# A minibinder against a Sedimenticola DUF4124 protein

The surface covered on this DUF4124 domain-containing protein from Sedimenticola combines helices with short strands and their connecting loops. It mixes aromatic and aliphatic side chains with polar and positively charged ones.

Target sequence: MLRKVICLLLSLGGVWWGLADGAVYRWVDENGRTQFGDRPPAGRSAEELQIKSRPTPGSDGTDAPANAEQRRELQQRMLDAYRDEREAKQQAREKKAAQEAKRKRACTQAKDQLRSFEAAGALYKLQPDGSRRYLSDQEYQAVLRKTRERVKQYCRSGG

Starting binder sequence: MEELKKRAKEFIKEKDFDGLEELLKENLGDNFDYVFLDVDGKPKSGVIYEKDDNIQIFFIDLD

Modelled complex:
């Protein structure tokens, strides 16, 4: 029982929102070197990188393999973040729809249960010897109260 | 729940109400109650139980 709850805590441990920003900026530092980062220094002009097909021109036209791999990694991270966000939104919509369907079924059942108890000629319990013990007025009203509480619980759109 | 209803119906038909009580206790815990009723000539058993502060009710159609 307790071990299943631990899985929910692990899913909350990521800093997905800060890492999912995805923007990469390019600027030239004071030494004339091209720099990349999540946030450019204040007071410098910076170009936000287009991840599509436009490469940022290098000064020599051919960059080292490490620079190309860094750009590929950043592109992959952005694509993964978009996919993860889309999947999370889809799962949230499916969960919300399933919960609403369950509540509507419970509402219909609660109304039918209330109708059955109200329409019954008598409510009784069977004793071990097969005889009937009919419910007192207080017991009958308790059953109705519990059933009316279910109707209130599932059939009100108090959200 | 469908299997629980089937088993409970068998106990009721056999008039084994001690067996019914044990079945319901094993599946629903100690916080349950049940009543019998007739609605328009159709006998039913209503099982009321509480789980996690929620009241649950289901019927067993005896006909």
């Amino acid at each position: 029982m307790l071990r299943k709850v631990i899985c929910l805590l692990l899913s909350l441990g990521g800093v997905w929102w800060g890492l999912a920003d995805g923007a990469v900026y390019r600027w030239v530092d004071e030494n004339g070197r091209t720099q990349f980062g999540d946030r450019p220094p204040a007071g410098r002009s910076a170009e936000e990188l287009q991840i599509k097909s436009r490469p940022t021109p290098g000064s020599d036209g051919t960059d080292a393999p490490a620079n190309a791999e860094q750009r590929r990694e950043l592109q992959q991270r952005m694509l993964d973040a978009y996919r993860d966000e889309r999947e999370a939104k889809q799962q949230a919509r499916e969960k919300k729809a399933a919960q609403e369907a369950k509540r509507k079924r419970a509402c219909t059942q609660a109304k039918d249960q209330l109708r059955s108890f109200e329409a019954a000629g008598a409510l009784y319990k069977l004793q071990p010897d097969g005889s009937r013990r009919y419910l007192s007025d207080q017991e009958y009203q308790a059953v109705l109260r519990k059933t009316r509480e279910r109707v209130k619980q599932y059939c009100r759109s108090g959200g | 729940m469908e299997e629980l209803k089937k088993r409970a119906k068998e106990f009721i038909k056999e008039k084994d109400f001690d067996g019914l009580e044990e079945l319901l206790k094993e599946n629903l815990g100690d916080n349950f109650d049940y009543v019998f009723l007739d609605v328009d000539g159709k006998p039913k058993s209503g099982v009321i139980y509480e789980k996690d502060d929620n009241i649950q009710i289901f019927f067993i159609d005896l006909d």

The binder has 63 residues, and every residue named with a number above 100 belongs to the target. All structures and binding effects here are computed, not measured, and may be mistaken. Each variant is made from, and compared with, the baseline: the best design up to that point.

## Tyr34 to Phe, Leu37 to Ala, Asp38 to Thr and Val39 to Ser

With these mutations in its first strand, the binder is predicted to bind much more weakly, and no reliable pose emerges. Leu37 normally rests against Ser116, Phe117, Ala120 and Leu123, while the other three only graze the target. Shortening it may leave a hydrophobic hollow, though its effect is not isolated.

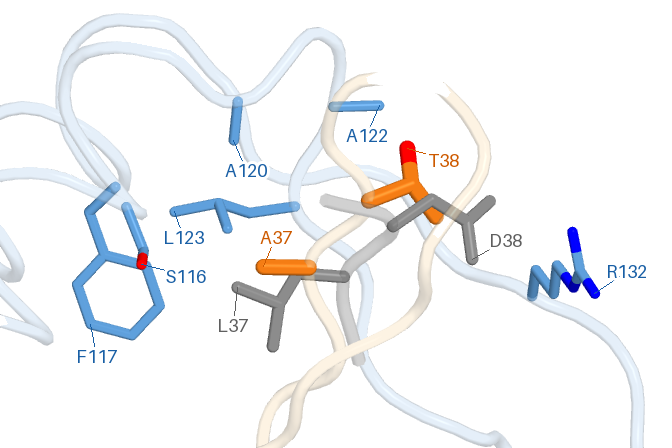
Asp38 to Thr and Leu37 to Ala near Phe117, Ala120, Leu123 and Arg132, with old side chains gray, new ones orange and target residues blue. Throughout, dashed lines are the polar contacts of just the one model drawn; the text goes by what most predictions agree on, which may be fewer bonds.

## Phe36 to Trp

Enlarging this first-strand ring is predicted to weaken binding. Phe36 makes a backbone hydrogen bond with Tyr124 and packs against Tyr124 and Leu126. The variant cannot be placed with confidence, perhaps because an indole is too bulky to fit while the backbones pair.

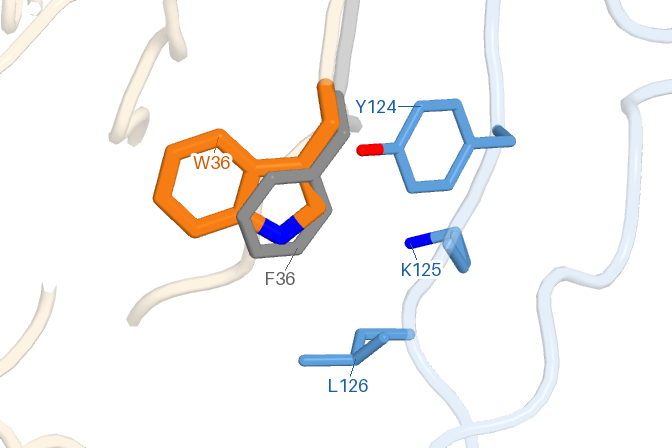
Phe36 to Trp beside Tyr124, Lys125 and Leu126.

## Val39 to Arg, Ile57 to Leu and Phe59 to Leu

This variant is also predicted to bind more weakly, and its pose is uncertain. Val39 brushes Ala120. In the third strand, Phe59 brushes Ser116 and Ile57 makes no lasting contact. Such sparse contacts do not explain the loss.

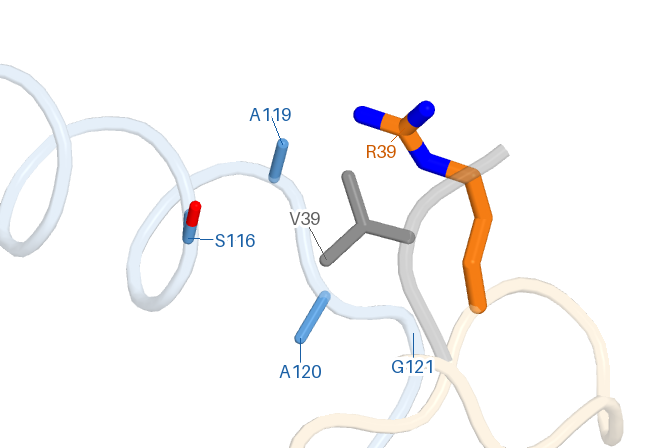
Val39 to Arg near Ser116, Ala119 and Ala120, with the variant overlaid on the earlier pose.

## Asp63 to Gln

Changing the last residue gives a binder predicted to bind more tightly, and it becomes the baseline. The mutation removes a negative charge, but neither side chain steadily touches the target, so the contacts offer no explanation.

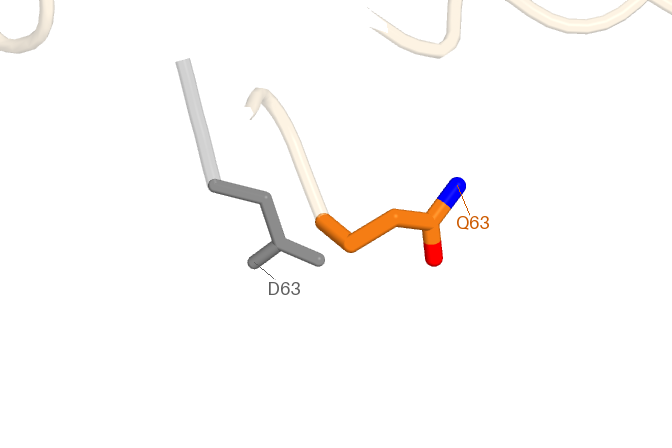
Asp63 to Gln, with no target residue close enough to draw.

## Asp33 to Asn, Val47 to Leu and Ile55 to Leu

Together these mutations are predicted to weaken binding greatly, leaving no dependable pose. In the baseline, Asp33 forms a salt bridge with Lys125, Val47 in the second strand packs against Phe117, and Ile55 in the third lies against Arg150. Asparagine lacks the charge for that bridge, and leucine generally suits strands less well than valine or isoleucine. Either could contribute.

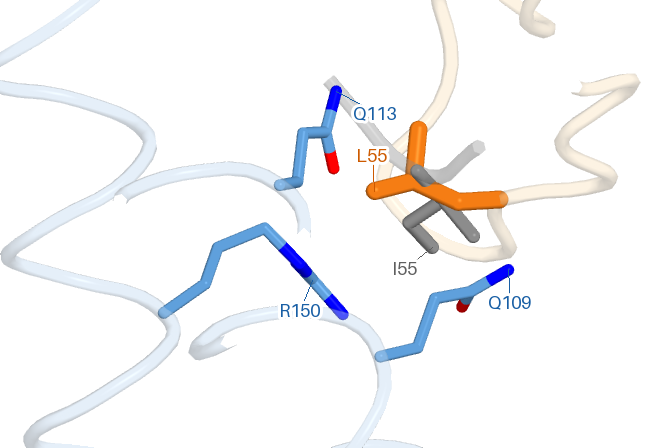
Ile55 to Leu near Gln109, Gln113 and Arg150, with the variant overlaid on the earlier pose.

## Gly46 to Ala

Adding a methyl group to the second strand makes the binder, by prediction, bind much more weakly. Gly46 has no steady target contact and the variant has no trustworthy pose, so the cause in this background is unclear.

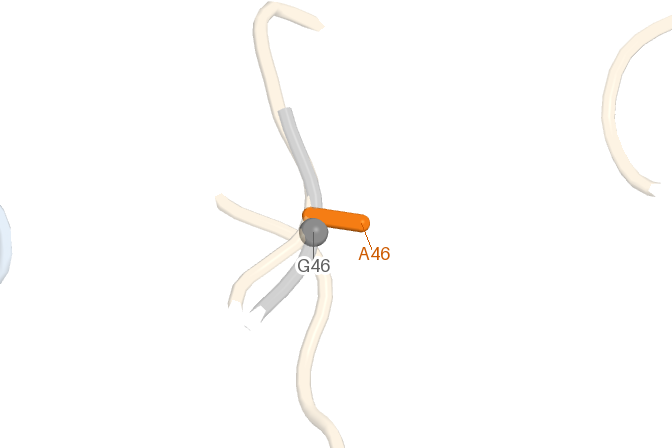
Gly46 to Ala, with no target residue near enough to show.

## Asp33 to Phe, Val39 to Ser, Tyr49 to Arg and Ile55 to Glu

Much weaker binding is predicted for this combination, whose pose is unresolved. The baseline has Val39 against Ala120, Ile55 against Arg150 and Tyr49 without a steady partner. Phenylalanine cannot replace the salt bridge from Asp33 to Lys125, a plausible cost, but the four mutations cannot be separated.

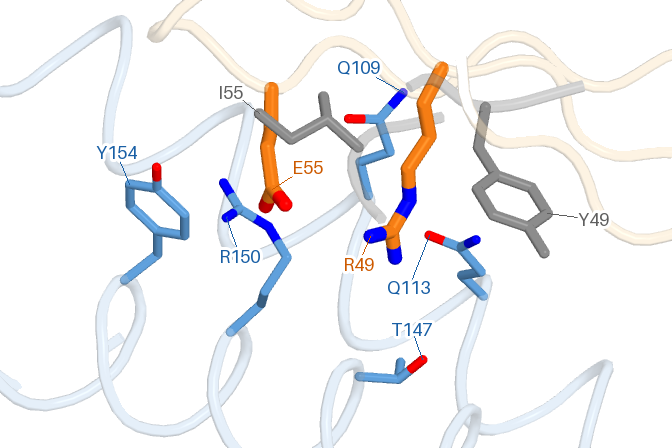
Ile55 to Glu and Tyr49 to Arg near Gln113, Thr147, Arg150 and Tyr154, with the variant overlaid on the earlier pose.

## Asp33 to Glu, Phe36 to Ile and Asn54 to Leu

This variant is predicted to bind more tightly and becomes the baseline. Glu33 keeps the salt bridge with Lys125, and Ile36 keeps the backbone bond to Tyr124 and the packing on Tyr124 and Leu126. In the third strand, Leu54 gives up asparagine's contact with Lys146 and hydrogen bond to Thr147, and only skims Tyr154.

Elsewhere, the binder's Lys15 reaches Gly130, and its Phe17 trades Gly130 for Pro128. The conserved chemistry probably explains why positions 33 and 36 tolerate change, but the gain has no clear source.

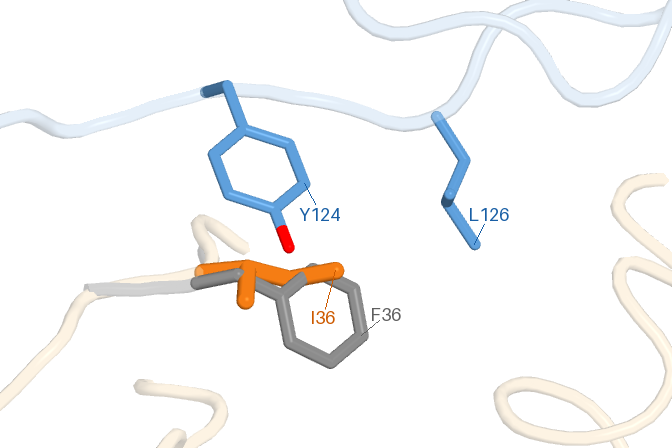
Phe36 to Ile against Tyr124 and Leu126.

## Asp38 to Glu

Lengthening this first-strand acid leaves predicted binding about the same, so the mutation is not kept. Asp38 only grazes Ala120, Gly121 and Ala122. Glu38 makes backbone hydrogen bonds with Gly121 and Ala122, packs on Tyr124 and Tyr134, hydrogen-bonds to Tyr134 and forms a salt bridge with Arg132. Meanwhile, Lys15 leaves Gly130. The new polar bonds may only repay the cost of displacing water and ordering a longer side chain.

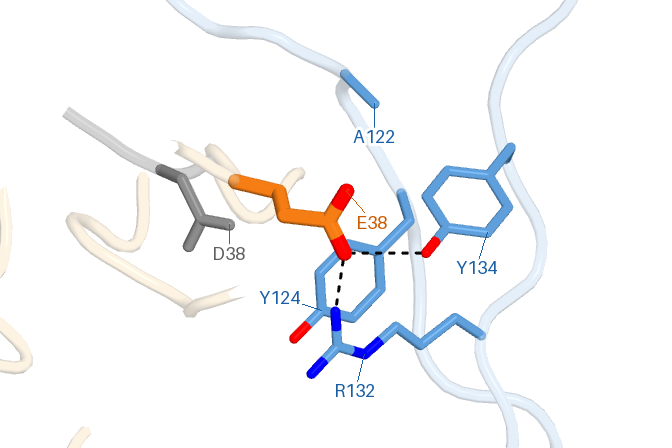
Asp38 to Glu among Ala122, Tyr124, Arg132 and Tyr134.

## Lys15 to Ala, Tyr34 to Met, Ile48 to Leu and Leu54 to Val

The resulting binder is predicted to bind far more weakly and has no convincing pose. Lys15, in a loop, normally packs on Gly130. Tyr34 and Leu54 make only glancing contacts, and Ile48 has no steady partner. These contacts do not account for so large a loss.

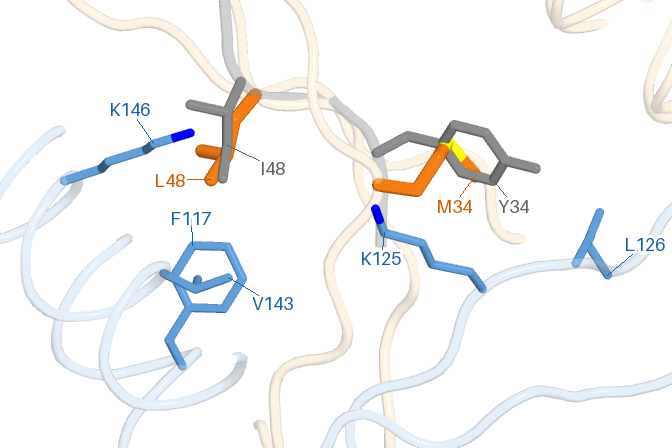
Tyr34 to Met and Ile48 to Leu near Phe117, Lys125, Leu126 and Val143, with the variant overlaid on the earlier pose.

## Lys6 to Glu, Lys15 to Glu, Val39 to Lys and Ile55 to Glu

Predicted binding is essentially unchanged by these mutations, and the baseline stays. Glu15 exchanges the Gly130 contact for packing on Leu126 and a salt bridge with Arg132. Glu55 still lies against Arg150 and adds a hydrogen bond to Tyr154. Position 6, in the first helix, and position 39 make no steady contact before or after. Glutamate can therefore be accommodated at position 55, although the added polar bonds bring no net benefit here.

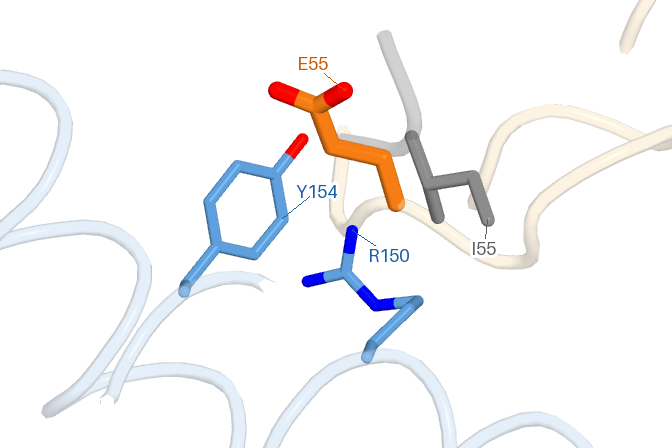
Ile55 to Glu beside Arg150 and Tyr154, with the old binder overlaid on the new pose.

## Val39 to Leu

With leucine in this first-strand position, the binder is predicted to bind more tightly, and the mutation is carried forward. Val39 has no steady contact in the baseline, whereas Leu39 packs on Ala119 and Ala120, although Lys15 loses Gly130. The longer nonpolar side chain probably helps by covering the small methyl groups on this helix.

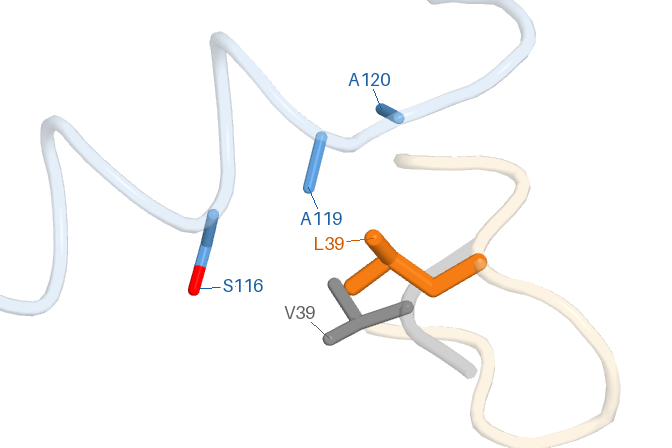
Val39 to Leu beside Ser116, Ala119 and Ala120.

## Phe59 to Tyr

A single added hydroxyl is predicted to make binding much weaker, and no credible pose remains. In this baseline, Phe59 packs against Gln113, Ser116 and Phe117. The site may be too snug for the hydroxyl, or may bury it without a hydrogen-bonding partner.

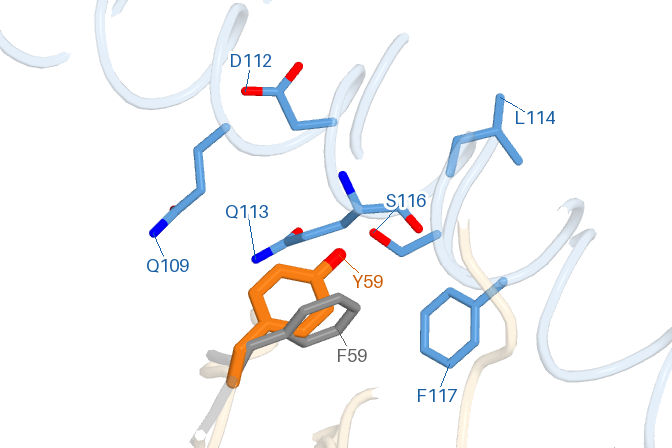
Phe59 to Tyr near Gln113, Ser116 and Phe117, with the variant overlaid on the earlier pose.

## Lys15 to Leu, Glu33 to Asp, Ile36 to Phe and Gly46 to Ala

Tighter binding is predicted for this variant, which becomes the baseline. Leu15 packs on Pro128 and Gly130, where lysine only brushed the surface. Glu33 pairs with Lys146 in the preceding baseline, and the restored Asp33 returns to Lys125. Phe36 retains the contacts of isoleucine and adds Lys125, while Ala46 now touches Phe117.

Nearby, Tyr34 gains a backbone hydrogen bond to Lys125. Asp38 trades backbone bonds with Gly121 and Ala122 for a hydrogen bond to Tyr124 and a salt bridge with Arg132, and Leu37 leaves Ser116. No single mutation can take the credit. Ala46, costly alone in an earlier background, is accommodated here, which suggests that its effect depends on the surrounding residues.

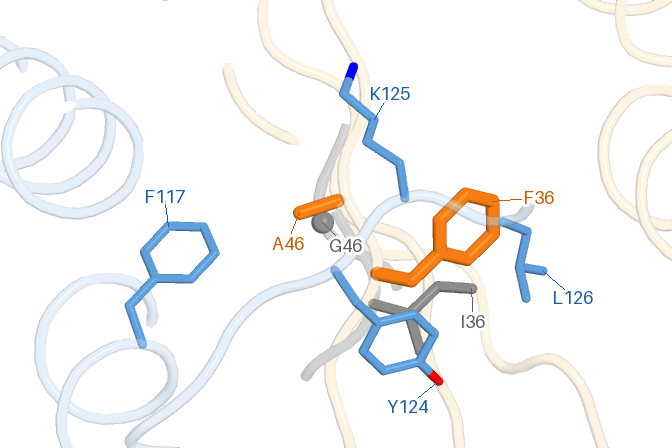
Ile36 to Phe and Gly46 to Ala with Phe117, Tyr124, Lys125 and Leu126.

## Pro43 to Ala, Asp53 to Tyr, Gln56 to Asn and Phe59 to Ile

This set is predicted to bind much more weakly, with no well-defined pose. In the baseline, Pro43 grazes Tyr124, Asp53 in a loop has a backbone hydrogen bond with Gln153, and Gln56 hydrogen-bonds to Tyr154. Asparagine may be too short for that last bond, and isoleucine may fill the Phe59 site poorly, but neither is tested alone.

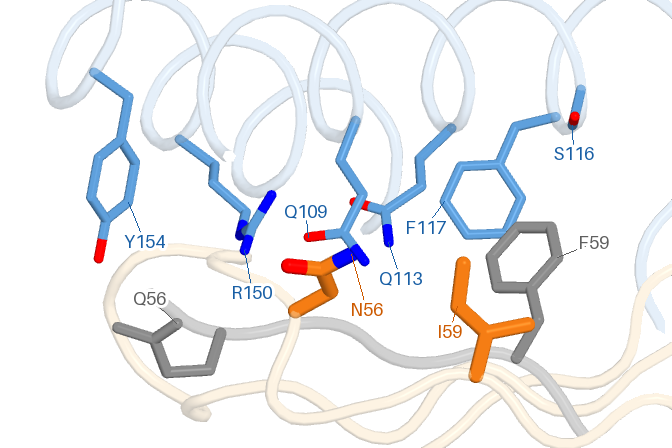
Gln56 to Asn and Phe59 to Ile near Gln113, Phe117, Arg150 and Tyr154, with the variant overlaid on the earlier pose.

## Val35 to Ile, Asp38 to Glu, Gln56 to Ile and Ile57 to Leu

These strand mutations are predicted to make the binder bind more weakly, in a shifted pose. Ile35 firms up light contacts with Lys125 and Leu135. Glu38 keeps the Arg132 salt bridge and again bonds to Gly121, Ala122 and Tyr134. Ile56 swaps the Tyr154 hydrogen bond for packing on Gln113 and Phe117.

Leu57, however, loses isoleucine's backbone bond to Gln113 and its packing on Gln113, Thr147 and Arg150. Leu15 also leaves Pro128 and Gly130, and Phe17 leaves Gln127. These losses apparently outweigh the gains, which include new contacts from Leu37, Gly41 and Val47.

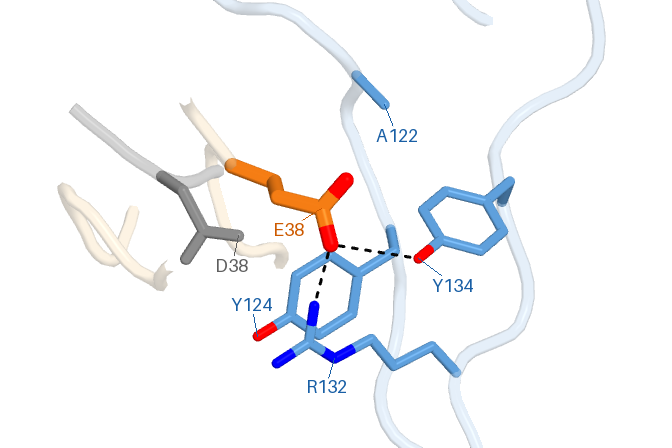
Asp38 to Glu with Ala122, Tyr124, Arg132 and Tyr134.

## The resulting design

The best design carries Lys15 to Leu, Val39 to Leu, Gly46 to Ala, Asn54 to Leu and Asp63 to Gln. It is predicted to bind far more tightly than the starting binder, with a confidently modelled interface.

Final binder sequence: MEELKKRAKEFIKELDFDGLEELLKENLGDNFDYVFLDLDGKPKSAVIYEKDDLIQIFFIDLQ

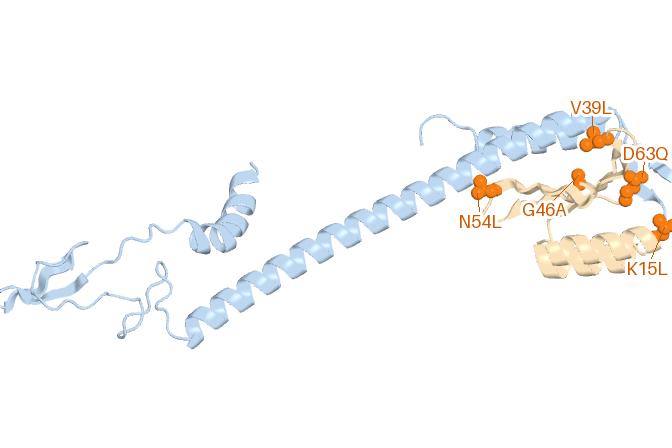
The whole final complex, with the target pale blue, the binder pale orange and side chains that differ from the start as orange spheres.

## What this target asks of a binder

The predictions favor a binder strand paired with the target backbone at Tyr124 and Lys125, with phenylalanine or isoleucine at position 36 and an acid at 33 within reach of a lysine. Aspartate suffices at 38, opposite Arg132.

Nonpolar side chains carry much of the remaining interface. Leu37, Leu39, Ala46 and Phe59 cover the helix around Phe117 and Ala120, while Leu15 and Phe17 meet the Pro128 loop. Along the third strand, Ile55 and Ile57 pack against Arg150, and Gln56 hydrogen-bonds to Tyr154.

The predictions disfavor tryptophan at 36 and tyrosine at 59. With less certainty, because these changes come only in combinations, they also disfavor shrinking Leu37, neutralizing position 33, and replacing Ile57 or Phe59 with other aliphatic residues. Extra salt bridges and hydrogen bonds do not by themselves assure tighter predicted binding.